# Mutating a minibinder against a Leucobacter helix-turn-helix protein

Target, a helix-turn-helix protein from Leucobacter: MLNAKERALLFGMAAQQETSSGEALRHLRVKAGLTLQQVAEGADTSTAYLSKVERGQLFPSDEYVGKVAGFAASHLQSRVAA

Starting minibinder: SRKEAIVRILRIAIDILKALGGEPSKELREEAEAIIKKAGEKDGPKAAVKFFKKLFEQVKDDPDLKAFVNYLAKQLLRALDEDDD

The predicted pose of the binder on its target:
């Protein structure tokens, strides 16, 4: 249960961009330096399905996004400066 | 459920933080793990919001990670909204 201040803070972060689930996954995959095939194999999904998701042609479950994002994020390693 | 959504979102955030490295990233990962353990408690949602503010600061200079973290913030808001069933 969030108060008005906490909701406003979270809403402000969420509303600053128009990134769909597919666009978000693509951003993460590209940042990790992974191909569609690498992510699809690693997350146990098909390349065709993932491609359609990234292009906004399919709207996957939160569970699907989680497994794909989890695989891609785990491969970000030293490509991201800290 | 709200608990499951928070856990899923935070596990992804932990992986992002692992990639960033450094002492601030380690402290944030530990904070996220603590929130996951308490995700069903009354203070879990408030702790998740505070965590996301800190996470956003860690990724704000990386356009790809920023875009993804903004998406995660949207998912967290949806999970914590009064419309969750």
């Amino acid at each position: 249960m969030l108060n008005a201040k906490e909701r406003a803070l979270l809403f402000g972060m969420a509303a600053q961009q128009e990134t769909s689930s597919g666009e978000a996954l693509r951003h993460l995959r590209v940042k990790a330096g992974l191909t569609l095939q690498q992510v699809a194999e690693g997350a146990d999904t098909s390349t065709a399905y993932l491609s359609k998701v990234e292009r906004g042609q399919l709207f996957p479950s939160d569970e699907y996004v989680g497994k794909v994002a989890g695989f891609a994020a785990s491969h970000l390693q030293s490509r991201v400066a800290a | 459920s709200r608990k499951e959504a928070i856990v899923r979102i935070l596990r992804i955030a932990i992986d992002i933080l692992k990639a960033l490295g450094g002492e601030p990233s380690k402290e944030l990962r530990e904070e996220a793990e603590a929130i996951i353990k308490k995700a069903g408690e009354k203070d879990g949602p408030k702790a998740a919001v505070k965590f996301f503010k800190k996470l956003f600061e860690q990724v704000k200079d990386d356009p790809d990670l920023k875009a993804f973290v903004n998406y995660l913030a949207k998912q967290l808001l949806r999970a914590l909204d009064e419309d969750d069933d």

Nothing here is measured: the structures are predicted, and each effect on binding is a computed judgment of the modelled interface.

## Mutant 1

The binder receives D15->K in helix 1, with A67->P and Q75->M in helix 4. D15 rests on target A73 and S74, A67 on target H27, and Q75 only grazes target D62.

The calculation strongly favors this mutant, which becomes the best design so far. K15 adds a hydrogen bond to the target's G70 backbone, P67 keeps the histidine contact, and M75 packs on target D62 and V65. Lysine's reach and methionine's nonpolar surface may both help.

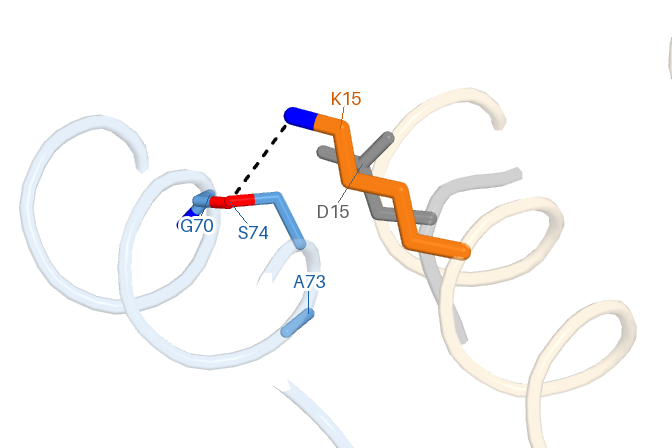
D15->K beside target G70, A73 and S74, with the old side chain gray, the new one orange and target residues blue. Each close-up shows one of several predicted models, with close polar atoms joined by dashes; the discussion ignores those that don't recur across predictions.

## Mutant 2

Binder helix 4 takes D64->I and A73->W. D64 hydrogen-bonds to target H27 and touches K31, while A73 meets target M13 and A14.

The modelled interface deteriorates sharply, leaving no reliable binding arrangement. Isoleucine cannot make the aspartate's hydrogen bond, and tryptophan may be too bulky.

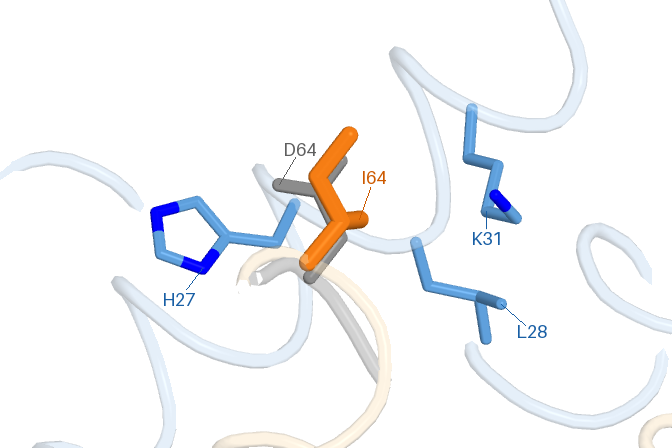
D64->I with target H27, L28 and K31.

## Mutant 3

D64->P, F68->G and M75->G all fall in binder helix 4. The original residues contact target H27 and K31; A24, L28 and A69; and D62 and V65, respectively.

This combination is heavily disfavored, and the binder cannot be placed with confidence. Two glycines probably strip away packing and loosen the helix.

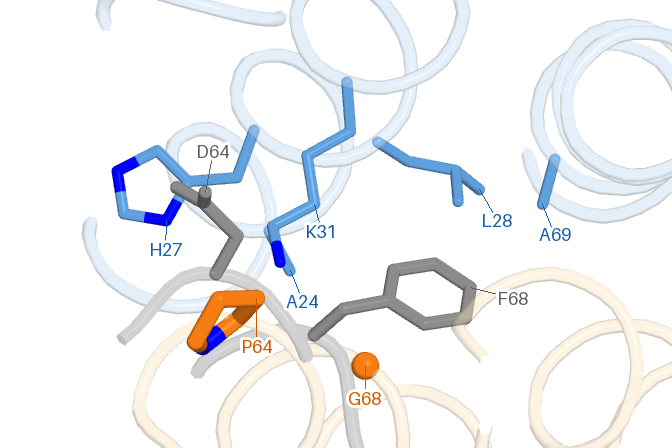
D64->P and F68->G near target A24, H27, L28, K31 and A69.

## Mutant 4

K15->Y replaces the binder lysine bonded to the target's G70 backbone. F68->W enlarges the ring lying against target A24, L28 and A69.

The calculation goes strongly against the pair. W68 reaches target L25 and V65 and bonds to the A24 backbone, but Y15 loses its predecessor's hydrogen bond, and binder P67 leaves target H27. The larger rings may push the partners out of register.

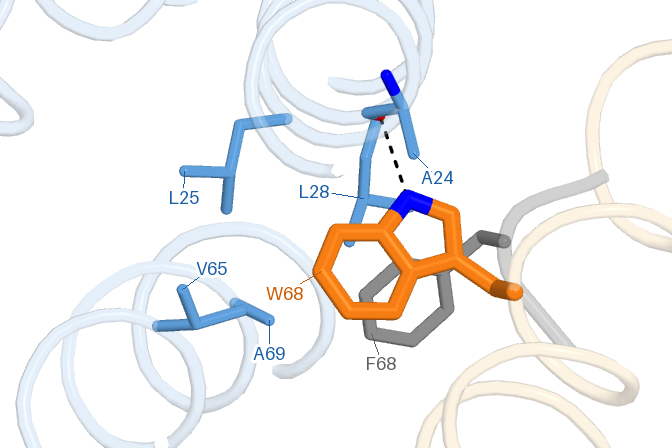
F68->W among target A24, L25, L28, V65 and A69.

## Mutant 5

The mutations are R8->L in binder helix 1 and N70->Q in helix 4. R8 touches target G66; N70 bonds to the target's M13 backbone and packs on Q17.

The modelled interface deteriorates. L8 keeps its contact, but Q70 merely brushes the target, suggesting that the longer side chain misplaces the amide.

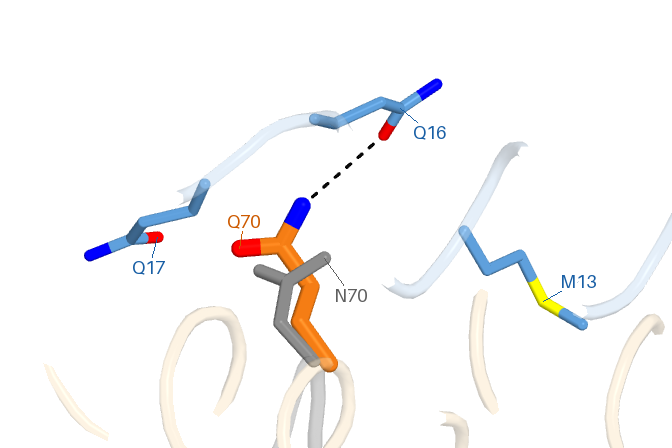
N70->Q near target M13, Q16 and Q17.

## Mutant 6

A19->L, K46->R and Y71->N span binder helices 1, 3 and 4. A19 touches target L76 and shares a backbone hydrogen bond with R79. K46 contacts target M1 and E6, and Y71 covers target S20, S21, A24 and V65.

The result is strongly disfavored. R46 forms a salt bridge with target E6, but L19 lacks the backbone bond. N71 bonds to the target's T19 backbone yet packs only on S21, probably a poor trade for the ring.

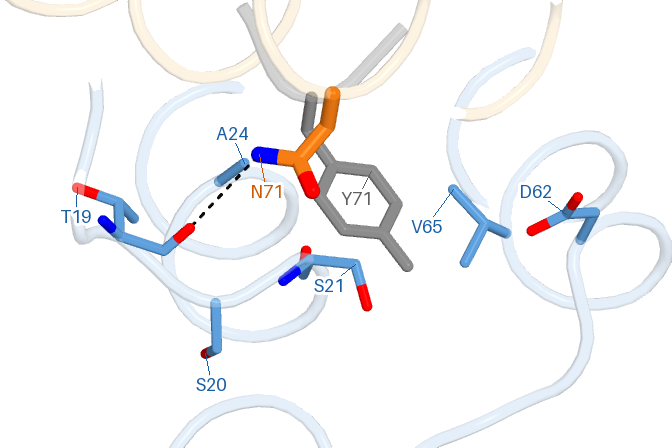
Y71->N with target T19, S20, S21, A24 and V65.

## Mutant 7

A19->V again alters the binder alanine beside target L76 and R79. P45->F, in helix 3, replaces a proline that grazes target L2.

A large deterioration follows in the model. F45 finds little to touch, while V19 loses the backbone bond and binder I16 leaves target L76. As with leucine, extra bulk at 19 may hold the chains apart.

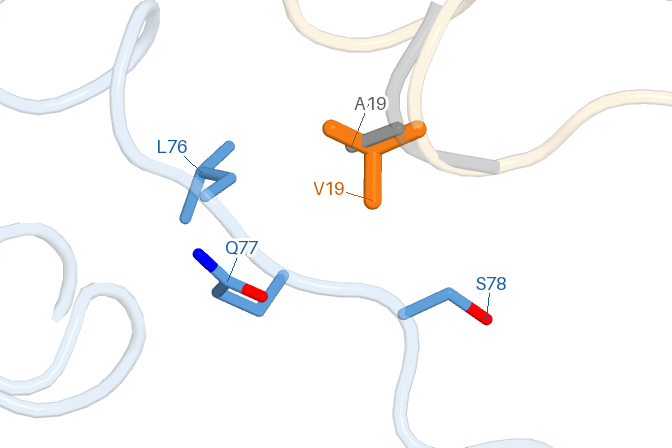
A19->V beside target L76, Q77 and S78.

## Mutant 8

This mutant combines K15->V, F68->W and Y71->T. It changes the binder's link to target G70 and both rings around target A24.

The calculation disfavors it by a wide margin. W68 again spreads its contacts, and T71 bonds to target Q17, but V15 hardly reaches the target and most of the tyrosine's packing disappears. Shortening those two side chains likely costs more than tryptophan supplies.

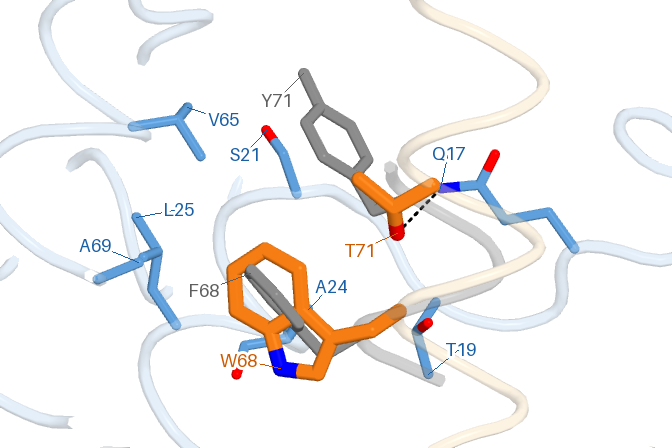
F68->W and Y71->T with target Q17, S21, A24, L25, V65 and A69.

## Mutant 9

F68->A and A73->I redistribute bulk along binder helix 4. F68 lies on target A24, L28 and A69, and A73 on target M13 and A14.

The modelled interface improves, and both mutations join the best design so far. A68 retains only target L28, while I73 keeps both partners. Binder N70 gains hydrogen bonds to target T19 and the A14 backbone, and binder K53 reaches target M13. The helix may seat better, though neither mutation can be credited alone.

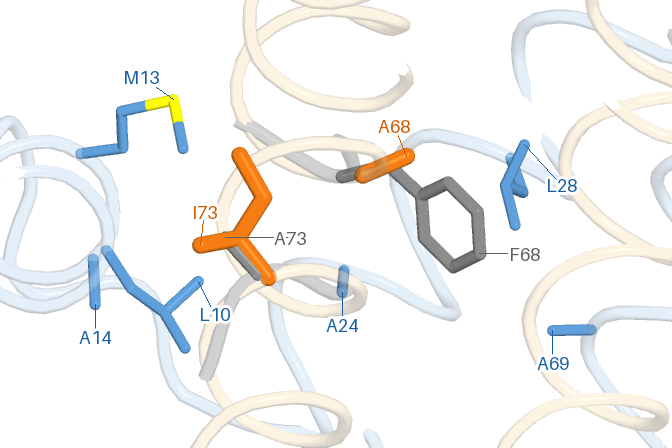
F68->A and A73->I with target M13, A14, A24, L28 and A69.

## Mutant 10

P63->E changes a binder loop residue that skims target H27. Y71->E replaces the ring now covering target T19, S20, S21, A24 and V65.

The pair is disfavored. E63 remains peripheral. E71 bonds to target S21 but covers less surface and brings negative charge near target D62, which probably repels it.

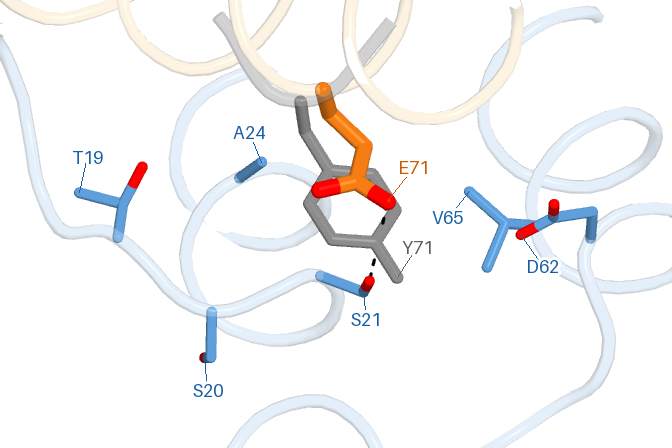
Y71->E near target S21, A24, D62 and V65.

## Mutant 11

Binder helix 3 takes P45->W and K53->L, alongside Y71->G in helix 4. P45 grazes target L2, K53 packs on target M13, and Y71 spans the patch around target S21.

The modelled interface deteriorates severely, with no dependable placement. Removing the tyrosine's broad contact is one plausible cause.

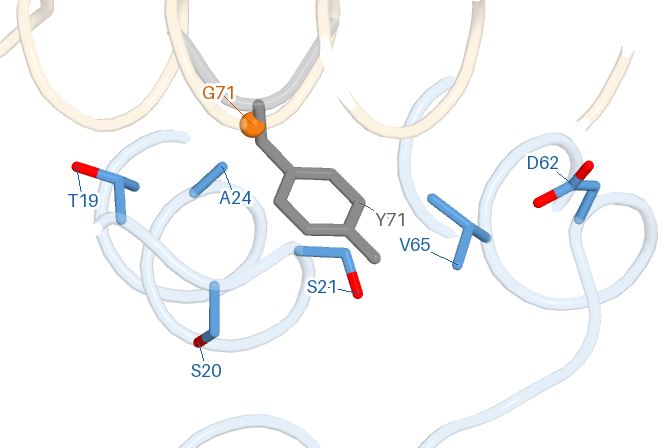
Y71->G with target T19, S20, S21, A24 and V65.

## Mutant 12

The binder mutations are L20->K in helix 1, K42->A in a loop, and A68->D. L20 and K42 just brush target R79 and M1, respectively; A68 packs on target L28.

These changes are strongly disfavored, and the predicted complex is uncertain. Pressing a charged aspartate against leucine is likely costly.

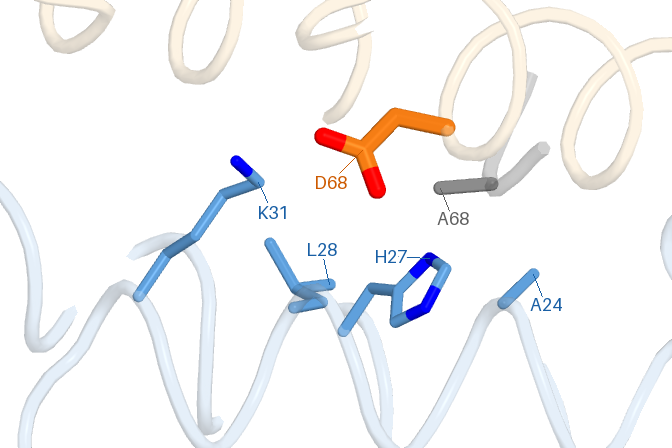
A68->D near target A24, H27, L28 and K31.

## Mutant 13

K50->Y and F56->Y both lie in binder helix 3. K50 has no consistent target contact, while F56 packs on target Q16.

The calculation favors this mutant, making it the best design so far. Y56 adds packing on target M13 and hydrogen bonds to Q16 and Q17, consistent with its new hydroxyl suiting these amides. Y50 still makes no lasting contact, although an indirect contribution remains possible.

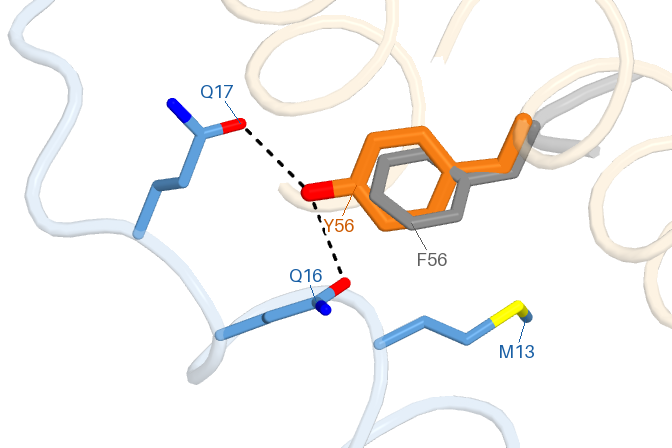
F56->Y beside target M13, Q16 and Q17.

## Mutant 14

K53->L and D81->R replace two charged binder residues. K53 lies along target L9 and M13, and D81, in helix 4, forms a salt bridge with target R7.

The modelled interface becomes much worse. L53 only skims target L10, R81 only skims target F11, and binder Y56 loses its bond to target Q17. Leucine may lack lysine's reach, and the charge reversal removes the salt bridge.

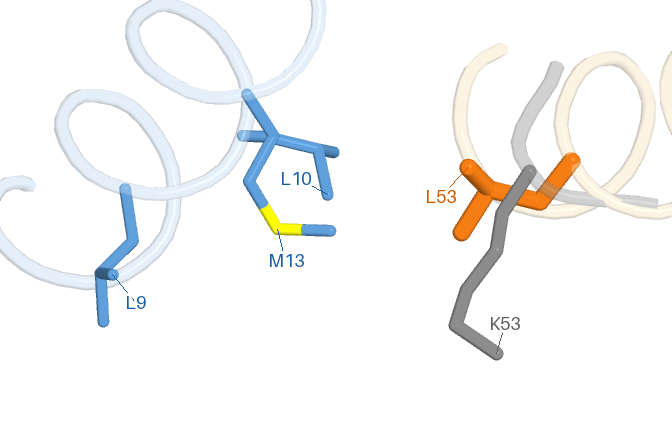
K53->L with target L9, L10 and M13.

## Mutant 15

N70->G and Y71->L change neighbors in binder helix 4. N70 bonds to target T19 and the M13 and A14 backbone; Y71 stretches from target T19 to V65.

The calculation disfavors them. L71 packs on target S21, A24, L25 and V65, perhaps partly replacing the ring, but G70 loses all the asparagine's hydrogen bonds.

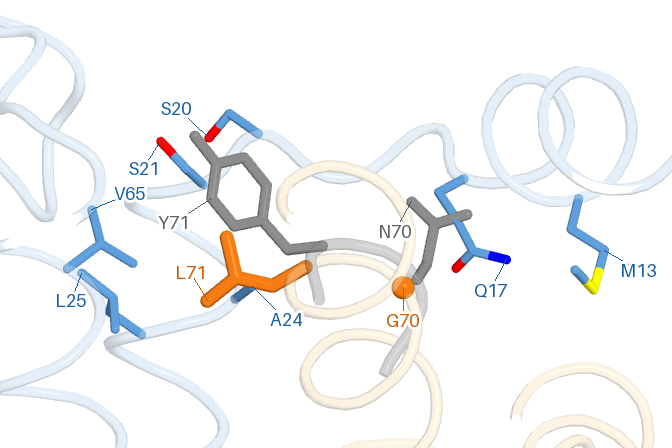
N70->G and Y71->L with target M13, Q17, S21, A24, L25 and V65.

## Mutant 16

K66->L replaces a binder helix 4 lysine resting on target Q17. Y71->R swaps the ring over target S21, A24 and V65 for a flexible, charged chain.

The model shows a steep deterioration. L66 scarcely meets the glutamine. R71 bonds to the target's T19 backbone but packs only on S21, so a polar contact again seems insufficient to replace the ring.

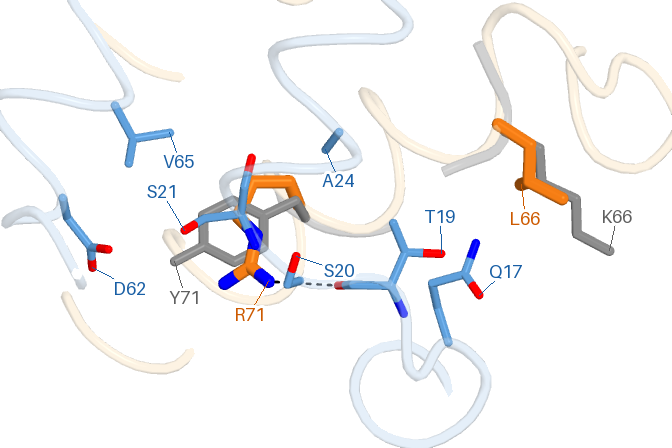
K66->L and Y71->R with target Q17, T19, S21, A24 and V65.

## Mutant 17

Binder helix 4 receives K66->P and L80->V, at residues touching target Q17 and L2, respectively.

This mutant is heavily disfavored. V80 keeps its contact, but P66 largely loses its own. Despite new salt bridges elsewhere, binder Y56 loses packing and binder D64 no longer bonds to target H27. Proline may distort the helix here.

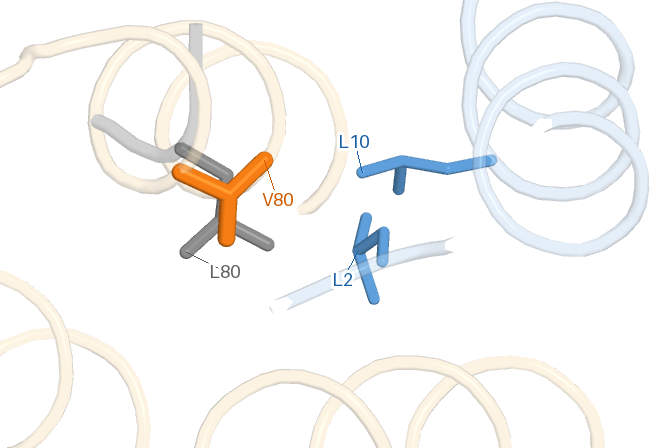
L80->V near target L2 and L10.

## Mutant 18

The binder takes K15->L, L20->R and K53->E. K15 bonds to the target's G70 backbone, L20 grazes target R79, and K53 packs on target L9 and M13.

The modelled interface deteriorates greatly. L15 and E53 keep their packing, but R20 finds no stable partner. The hydrogen bonds to target G70 and R79 vanish, as does binder Y56's bond to target Q17, which may explain the decline.

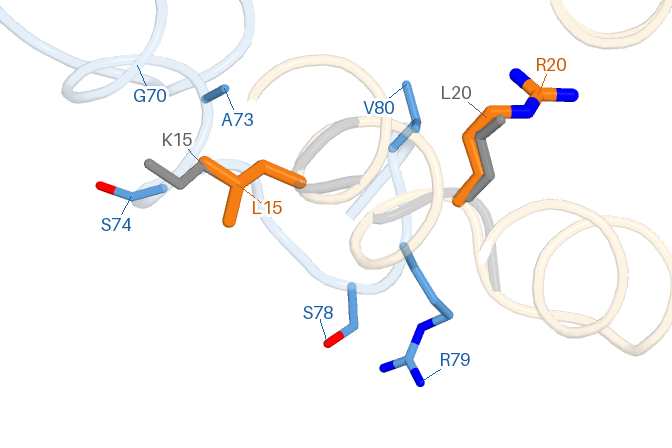
K15->L and L20->R with target G70, A73, S74, S78 and R79.

## The final design

Mutant 13 is the best overall, carrying D15->K, K50->Y, F56->Y, A67->P, F68->A, A73->I and Q75->M. Its interface is confidently predicted and strongly favored over the starting one.

Final sequence: SRKEAIVRILRIAIKILKALGGEPSKELREEAEAIIKKAGEKDGPKAAVYFFKKLYEQVKDDPDLKPAVNYLIKMLLRALDEDDD

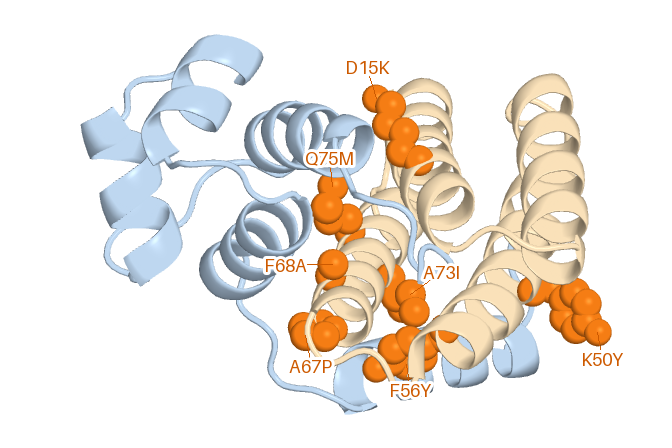
The final complex, with the target pale blue, the binder pale orange and the changed side chains as orange spheres.

## What this target wants

The predictions favor a binder whose helix 4 carries most of the interface. Its nonpolar I73, L76, L77 and L80 cover target L2, L10, F11, M13 and A14, while A68 meets target L28 and M75 meets target V65. Binder position 71 appears to need broad packing: every mutant lacking its tyrosine is disfavored, though each also carries other mutations.

Around this core, the calculation favors well-placed polar groups: binder K15 toward the target's G70 backbone, Y56 toward target Q16 and Q17, D64 toward target H27, and N70 toward target M13, A14 and T19. Binder K46 and D81 complement the charges of target E6 and R7, and the long lysines at 53 and 66 seem worth keeping.

The predictions argue against bulk at binder position 19, tryptophan or aspartate at 68, glycines in helix 4, and like charges facing target D62 or R7. Because the mutations come in groups, these preferences remain inferences.